# Redesigning an antibody against YhbY

Target, the ribosome assembly RNA-binding protein YhbY from a Marinimicrobia bacterium: MEINSKQKQLLKGVAHNTKPSIIIGKDGLTPGTLQSIKKALESKELIKIKFNAFKDSKNELAKNIELETKSSIISKIGNVFIYFRQNPDIEKRKYFLDKEI

Starting antibody Fv: VH: EVQLQESGPSLVKPSQTLSLTCSVTGDPFPTLAWSWIRKFPGNKLEYMGYIAYDGDTRYHPSLKSRISITRDTSKNQYYLQLNSVTTEDTATYYCARASLFYWGQGTSVTVSS VL: DIVLTQSPATLSVTPGDSVSLSCRASQSIDDDLHWYQQKSHESPRLLIKYASERASGIPSRFSGSGSGTDFTLSINSVETEDFGMYFCQQSYNTRFTFGGGTKLEIK

The site centres on the target helix carrying Glu60, Lys63, Asn64, Leu67 and Glu68. Around it lie a loop containing Leu29, a helix bearing Pro31, Leu34 and Lys38, and a strand with Lys76. All structures and outcomes here come from prediction, with nothing measured.

Numbering is sequential along each chain, and residues without a heavy-chain or light-chain label belong to the target. Each candidate is compared with the parent, the best design so far.

## 1. Heavy-chain position 33

Problem: Heavy-chain alanine 33 to leucine: is predicted binding better, worse or tied?

Solution: Worse. The alanine's backbone hydrogen-bonds to Asn64 and Glu68. Leucine adds side-chain contact with both and with Leu67, but loses the Glu68 bond. Its bulk probably keeps the backbone from settling against the helix.

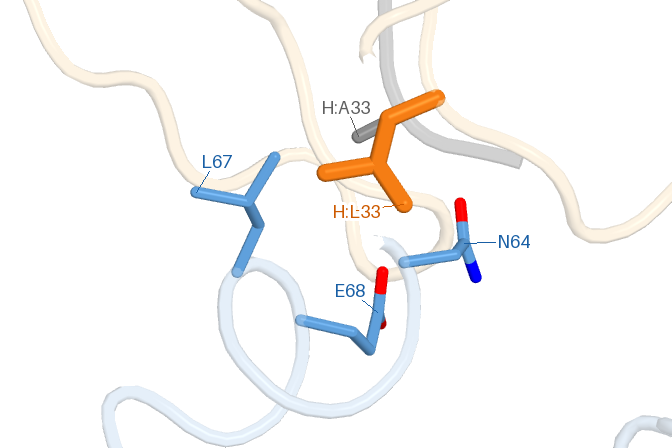
Heavy-chain alanine 33 (gray) to leucine (orange), with target Asn64, Leu67 and Glu68 (blue). Dashes in these pictures mark polar contacts in a single prediction; the description keeps to bonds found in a majority of the models.

## 2. Heavy-chain position 50

Problem: Is heavy-chain tyrosine 50 to isoleucine predicted to strengthen binding?

Solution: No, it appears to weaken it. Both side chains rest against Leu67, but only tyrosine has a hydroxyl to hydrogen-bond with that residue's backbone. Heavy-chain Arg58 takes up a bond there, apparently without making good the loss.

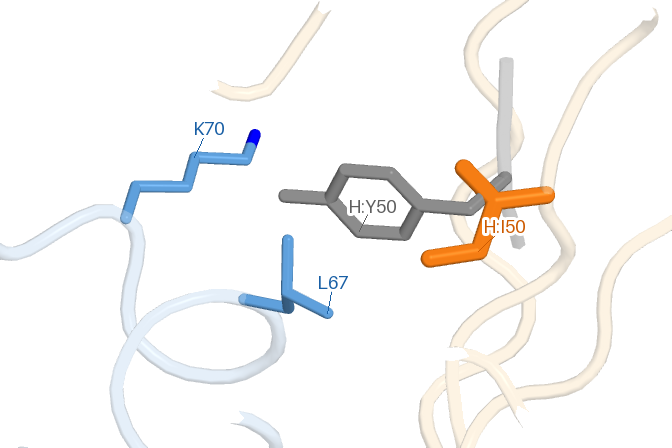
Heavy-chain tyrosine 50 to isoleucine, with Leu67 and Lys70.

## 3. Heavy-chain positions 53 and 97, light-chain position 32

Problem: Does the model favor combining heavy-chain tyrosine 53 to lysine, heavy-chain arginine 97 to isoleucine and light-chain aspartate 32 to tryptophan?

Solution: No, it rates them about level with the parent, which stays. The lysine gives up tyrosine's contact with Pro31 and Leu34, and the isoleucine forfeits a salt bridge to Glu60, though light-chain Lys49 forms one. The tryptophan trades a Lys76 salt bridge for broad contact with Lys63, Ile73, Lys76 and Phe81. Gains and losses may cancel.

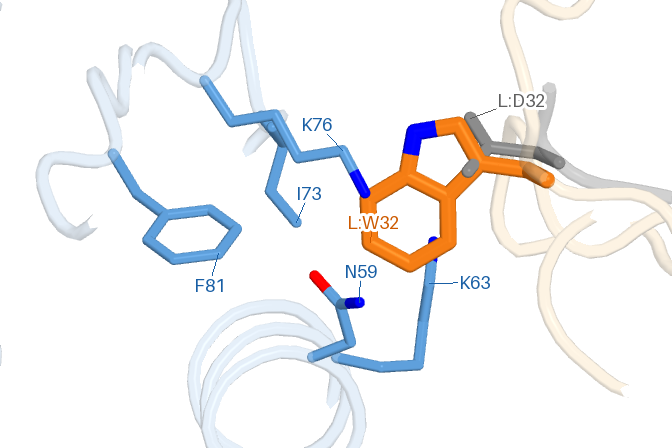
Light-chain aspartate 32 to tryptophan, with Lys63, Ile73, Lys76 and Phe81.

## 4. Heavy-chain position 31

Problem: With heavy-chain threonine 31 to leucine, is predicted binding stronger or weaker?

Solution: Weaker. Threonine hydrogen-bonds to the Leu29 backbone and, through its own backbone, to Asn64. Leucine lies against Leu29, Thr30 and Pro31 but makes neither bond. Nonpolar contact seems a poor substitute here.

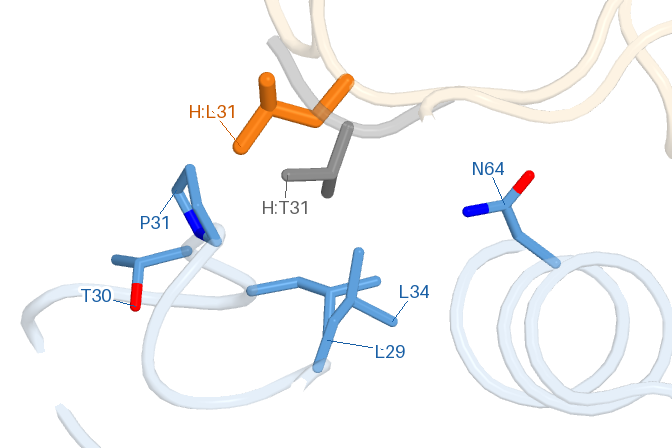
Heavy-chain threonine 31 to leucine, with Leu29, Thr30, Pro31 and Asn64.

## 5. Heavy-chain position 53

Problem: How would you tag the prediction for heavy-chain tyrosine 53 to lysine alone: better, worse or tie?

Solution: Worse. The backbone bond to Glu68 survives, but the ring's contact with Pro31 and Leu34 goes. A flexible, charged side chain probably covers this nonpolar patch poorly. The result suggests that the other replacements in candidate 3 together offset this cost.

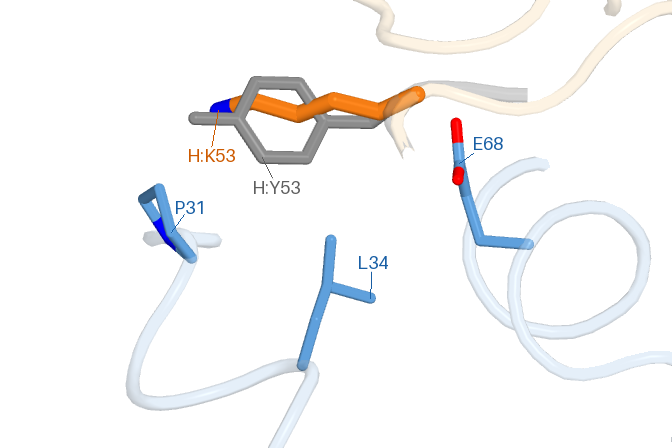
Heavy-chain tyrosine 53 to lysine, with Pro31, Leu34 and Glu68.

## 6. Heavy-chain position 31

Problem: Is heavy-chain threonine 31 to proline predicted to bind more strongly?

Solution: No, it appears comparable, and threonine stays. Proline loses the hydrogen bond to Leu29 but still touches that loop and, unlike leucine, keeps the backbone bond to Asn64. A compact residue that preserves this bond may be enough.

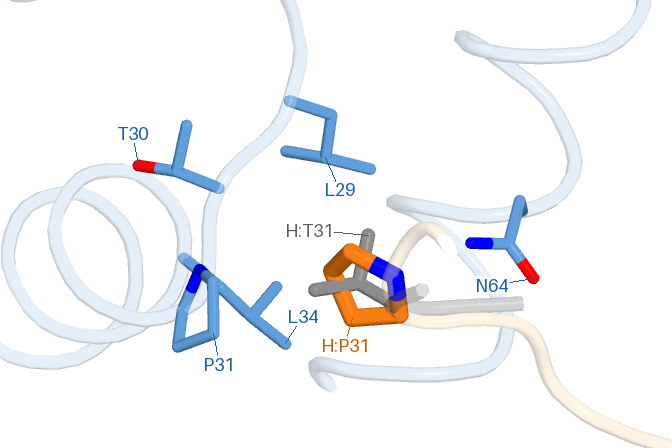
Heavy-chain threonine 31 to proline, with Leu29, Thr30, Pro31 and Asn64.

## 7. Heavy-chain position 33

Problem: Is the antibody expected to bind better with heavy-chain alanine 33 to asparagine?

Solution: No, far worse. The model cannot place the antibody reliably, so there are no new contacts to read. Since both leucine and asparagine do poorly, space beside Asn64 and Glu68 is probably tight.

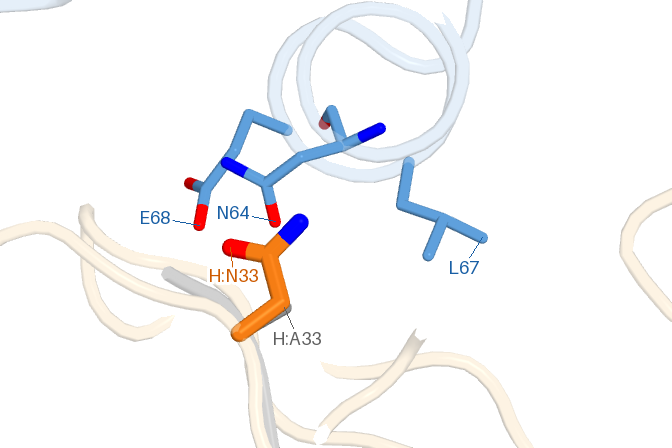
Heavy-chain alanine 33 to asparagine, overlaid on the parent's pose, with Asn64, Leu67 and Glu68.

## 8. Heavy-chain positions 58 and 99, light-chain position 95

Problem: Take heavy-chain arginine 58, heavy-chain serine 99 and light-chain arginine 95 each to histidine. Is predicted binding stronger or weaker?

Solution: Weaker. Heavy-chain His99 only grazes Glu60 and Lys63, whereas serine hydrogen-bonded to Glu60. Light-chain His95 drops the contact with Glu2, and heavy-chain position 58 has no lasting contact before or after. No single replacement can be blamed.

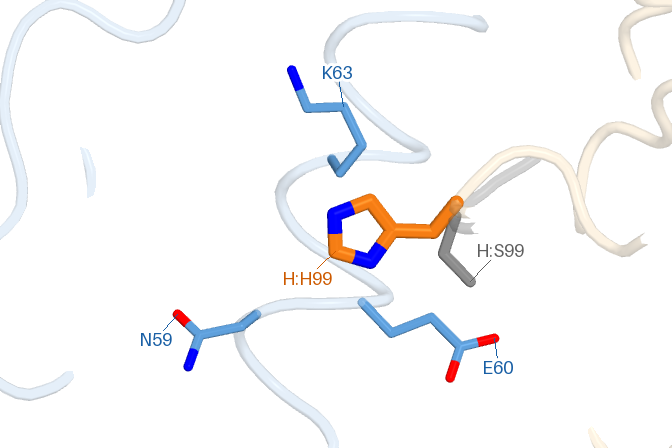
Heavy-chain serine 99 to histidine, with Asn59, Glu60 and Lys63.

## 9. Heavy-chain position 98

Problem: Heavy-chain alanine 98 to tryptophan: does the model call it better, worse or a tie?

Solution: Worse. Alanine just brushes Asn64 and Leu67, while tryptophan presses against both and Lys63. Despite new salt bridges elsewhere, heavy-chain Ala33 loses its bond to Glu68, heavy-chain Tyr50 its bond to Leu67, and heavy-chain Asp54 its bridge to Lys38. The large ring seems to shift the whole fit.

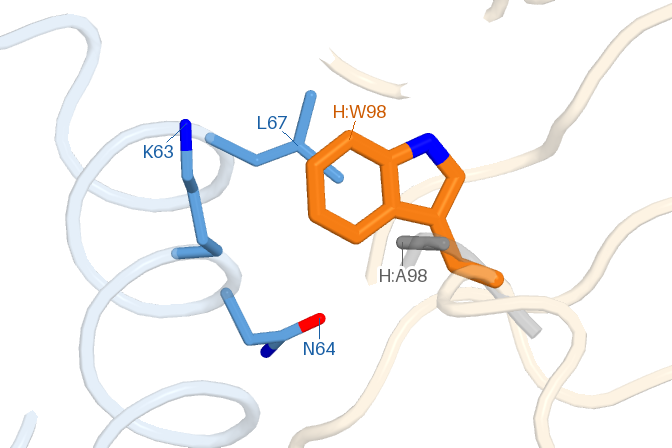
Heavy-chain alanine 98 to tryptophan, with Lys63, Asn64 and Leu67.

## 10. Heavy-chain positions 52 and 101, light-chain position 94

Problem: Is stronger binding predicted for heavy-chain alanine 52 to asparagine, heavy-chain phenylalanine 101 to methionine and light-chain threonine 94 to leucine together?

Solution: No, it appears far weaker, and no dependable complex emerges. In the parent, heavy-chain Ala52 meets Glu68, light-chain Thr94 meets Glu66 and Leu67, and heavy-chain Phe101 has no consistent target contact. Enlarging the first two might crowd the helix, but the cause is unresolved.

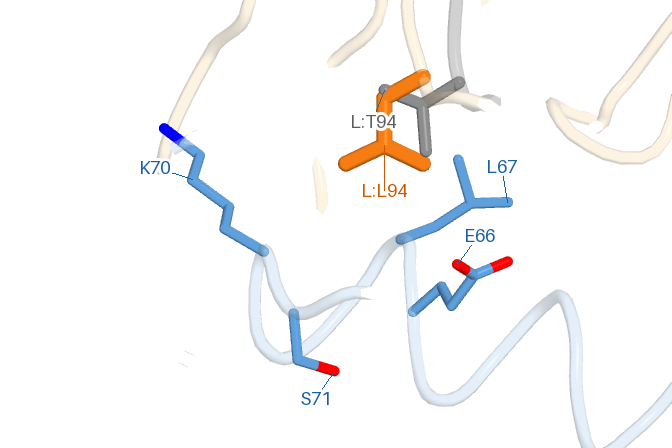
Light-chain threonine 94 to leucine, with Glu66, Leu67 and Lys70.

## 11. Heavy-chain position 98, light-chain positions 92 and 96

Problem: Does modelled binding improve with heavy-chain alanine 98 to tyrosine, light-chain tyrosine 92 to phenylalanine and light-chain phenylalanine 96 to tryptophan?

Solution: No, it is far worse. Heavy-chain Tyr98 reaches Leu67, but light-chain Phe92 leaves Lys8 and light-chain Trp96 loosens the contact with Lys63. The bonds to Glu68, Leu67 and Lys38 lost in candidate 9 vanish again. That points to bulk at heavy-chain 98, though the other replacements may contribute.

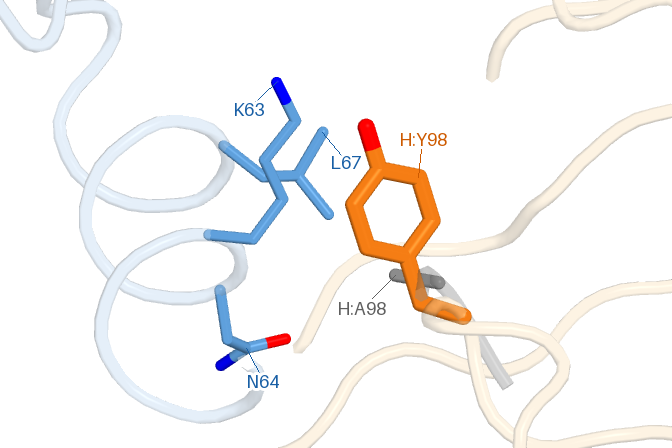
Heavy-chain alanine 98 to tyrosine, with Lys63, Asn64 and Leu67.

## 12. Light-chain position 93

Problem: Which word fits the predicted binding of light-chain asparagine 93 to tyrosine, stronger or weaker?

Solution: Neither; it is about equal, and the parent stays. Asparagine skims Glu2 and Lys63. Tyrosine settles against Glu2 as light-chain Arg95 lets go of it, perhaps just exchanging one peripheral contact for another. New hydrogen bonds to Ser5 and Asn59 bring no clear benefit.

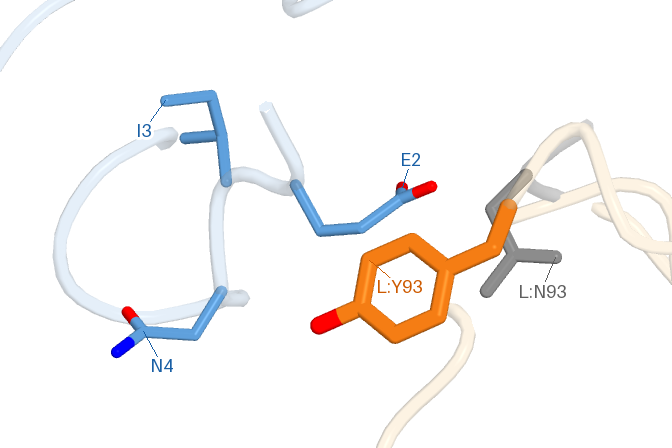
Light-chain asparagine 93 to tyrosine, with Glu2, Ile3 and Asn4.

## 13. Heavy-chain position 99

Problem: Heavy-chain serine 99 to arginine: is the prediction better, worse or tied?

Solution: Far worse. Serine hydrogen-bonds to Glu60, so a positive charge might seem a natural partner, yet the model finds no trustworthy arrangement. Arginine may simply be too long for the space.

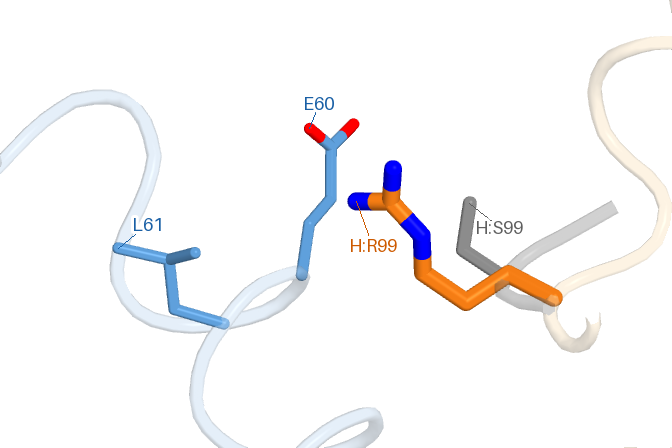
Heavy-chain serine 99 to arginine, with Glu60 and Leu61.

## 14. Heavy-chain positions 31, 32 and 99

Problem: Are heavy-chain threonine 31 to serine, leucine 32 to phenylalanine and serine 99 to glycine together predicted to strengthen binding?

Solution: Yes, binding appears stronger, and this candidate becomes the parent. Heavy-chain Ser31 keeps threonine's bonds to Leu29 and Asn64. Heavy-chain Phe32 spreads over Glu60, Leu61 and Asn64, where leucine met only Asn64. Heavy-chain Gly99 surrenders the Glu60 hydrogen bond, while heavy-chain Ala98 closes on Asn64. Wider aromatic contact and reduced crowding could both help, but the credit belongs to the set.

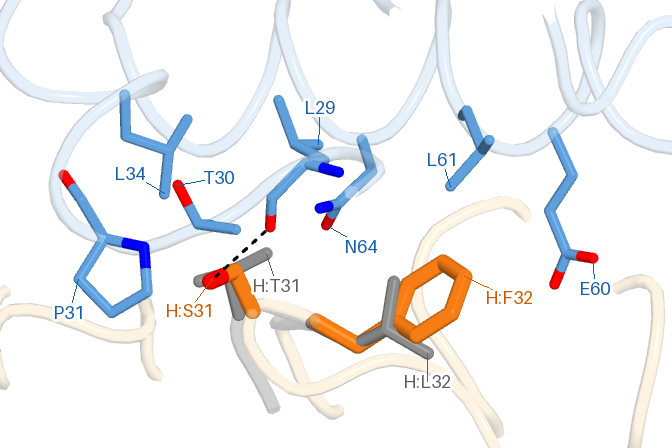
Heavy-chain threonine 31 to serine and leucine 32 to phenylalanine, with Leu29, Glu60, Leu61 and Asn64.

## 15. Heavy-chain position 52

Problem: Is the new parent expected to bind better with heavy-chain alanine 52 to serine?

Solution: No, about the same, so alanine stays. Both residues sit against Glu68. The added hydroxyl apparently fits but finds no hydrogen-bond partner on the target.

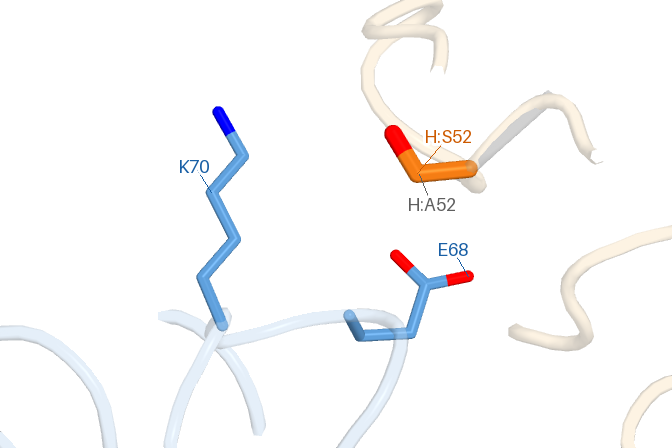
Heavy-chain alanine 52 to serine, with Glu68 and Lys70.

## 16. Heavy-chain position 30

Problem: With heavy-chain proline 30 to asparagine, is predicted binding stronger or weaker?

Solution: Stronger, and the replacement is kept. Proline has no sustained target contact, whereas asparagine hydrogen-bonds to the Leu29 backbone and nestles against Leu29 and Leu61. Heavy-chain Ser31 gains a backbone-to-backbone bond with Leu29, and heavy-chain Asp54 no longer sits close to the like-charged Glu68. Removing proline's rigid ring may let the two loops pair more closely.

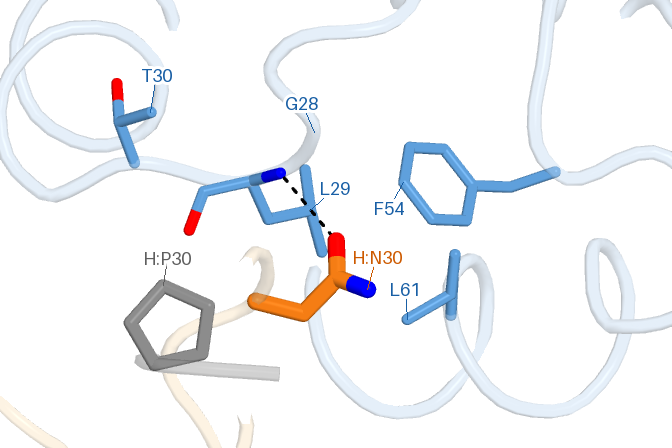
Heavy-chain proline 30 to asparagine, with Gly28, Leu29, Phe54 and Leu61.

## What the target wants

Candidate 16 is the best design overall: VH: EVQLQESGPSLVKPSQTLSLTCSVTGDPFNSFAWSWIRKFPGNKLEYMGYIAYDGDTRYHPSLKSRISITRDTSKNQYYLQLNSVTTEDTATYYCARAGLFYWGQGTSVTVSS VL: DIVLTQSPATLSVTPGDSVSLSCRASQSIDDDLHWYQQKSHESPRLLIKYASERASGIPSRFSGSGSGTDFTLSINSVETEDFGMYFCQQSYNTRFTFGGGTKLEIK

It carries heavy-chain Asn30, Ser31, Phe32 and Gly99. Its interface is modelled with confidence, and its predicted binding is far better than that of the starting antibody.

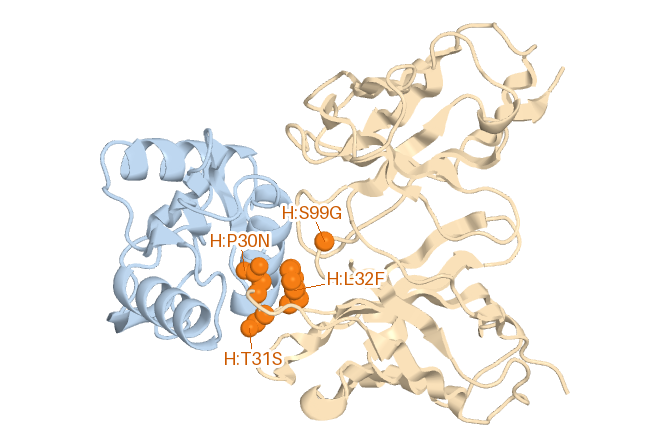
The final complex, with the target pale blue, the antibody pale orange and the changed side chains as orange spheres.

The predictions favor small polar residues at heavy-chain 30 and 31 that hydrogen-bond to the Leu29 backbone, along with backbone bonds from heavy-chain 31 and 33 to Asn64 and from heavy-chain 33 to Glu68. They favor tyrosine at heavy-chain 50 for Leu67 and at heavy-chain 53 for Pro31. Heavy-chain Phe32 covers Leu61 and Asn64, though it was tested only in combination.

Around this core, the best design has salt bridges from heavy-chain Asp54, Asp56 and Arg97 to Lys38, Lys70 and Glu60 respectively, and from light-chain Asp31 and Asp32 to Lys76. Their individual value is untested.

Against the central helix, the predictions favor small residues: alanine at heavy-chain 33 and 98, alanine or serine at heavy-chain 52, and glycine or serine at heavy-chain 99. They disfavor bulk at heavy-chain 33, 98 and 99, even when it adds contact or offers a complementary charge, and they disfavor trading the hydrogen bonds at heavy-chain 31 and 50 for purely nonpolar contact.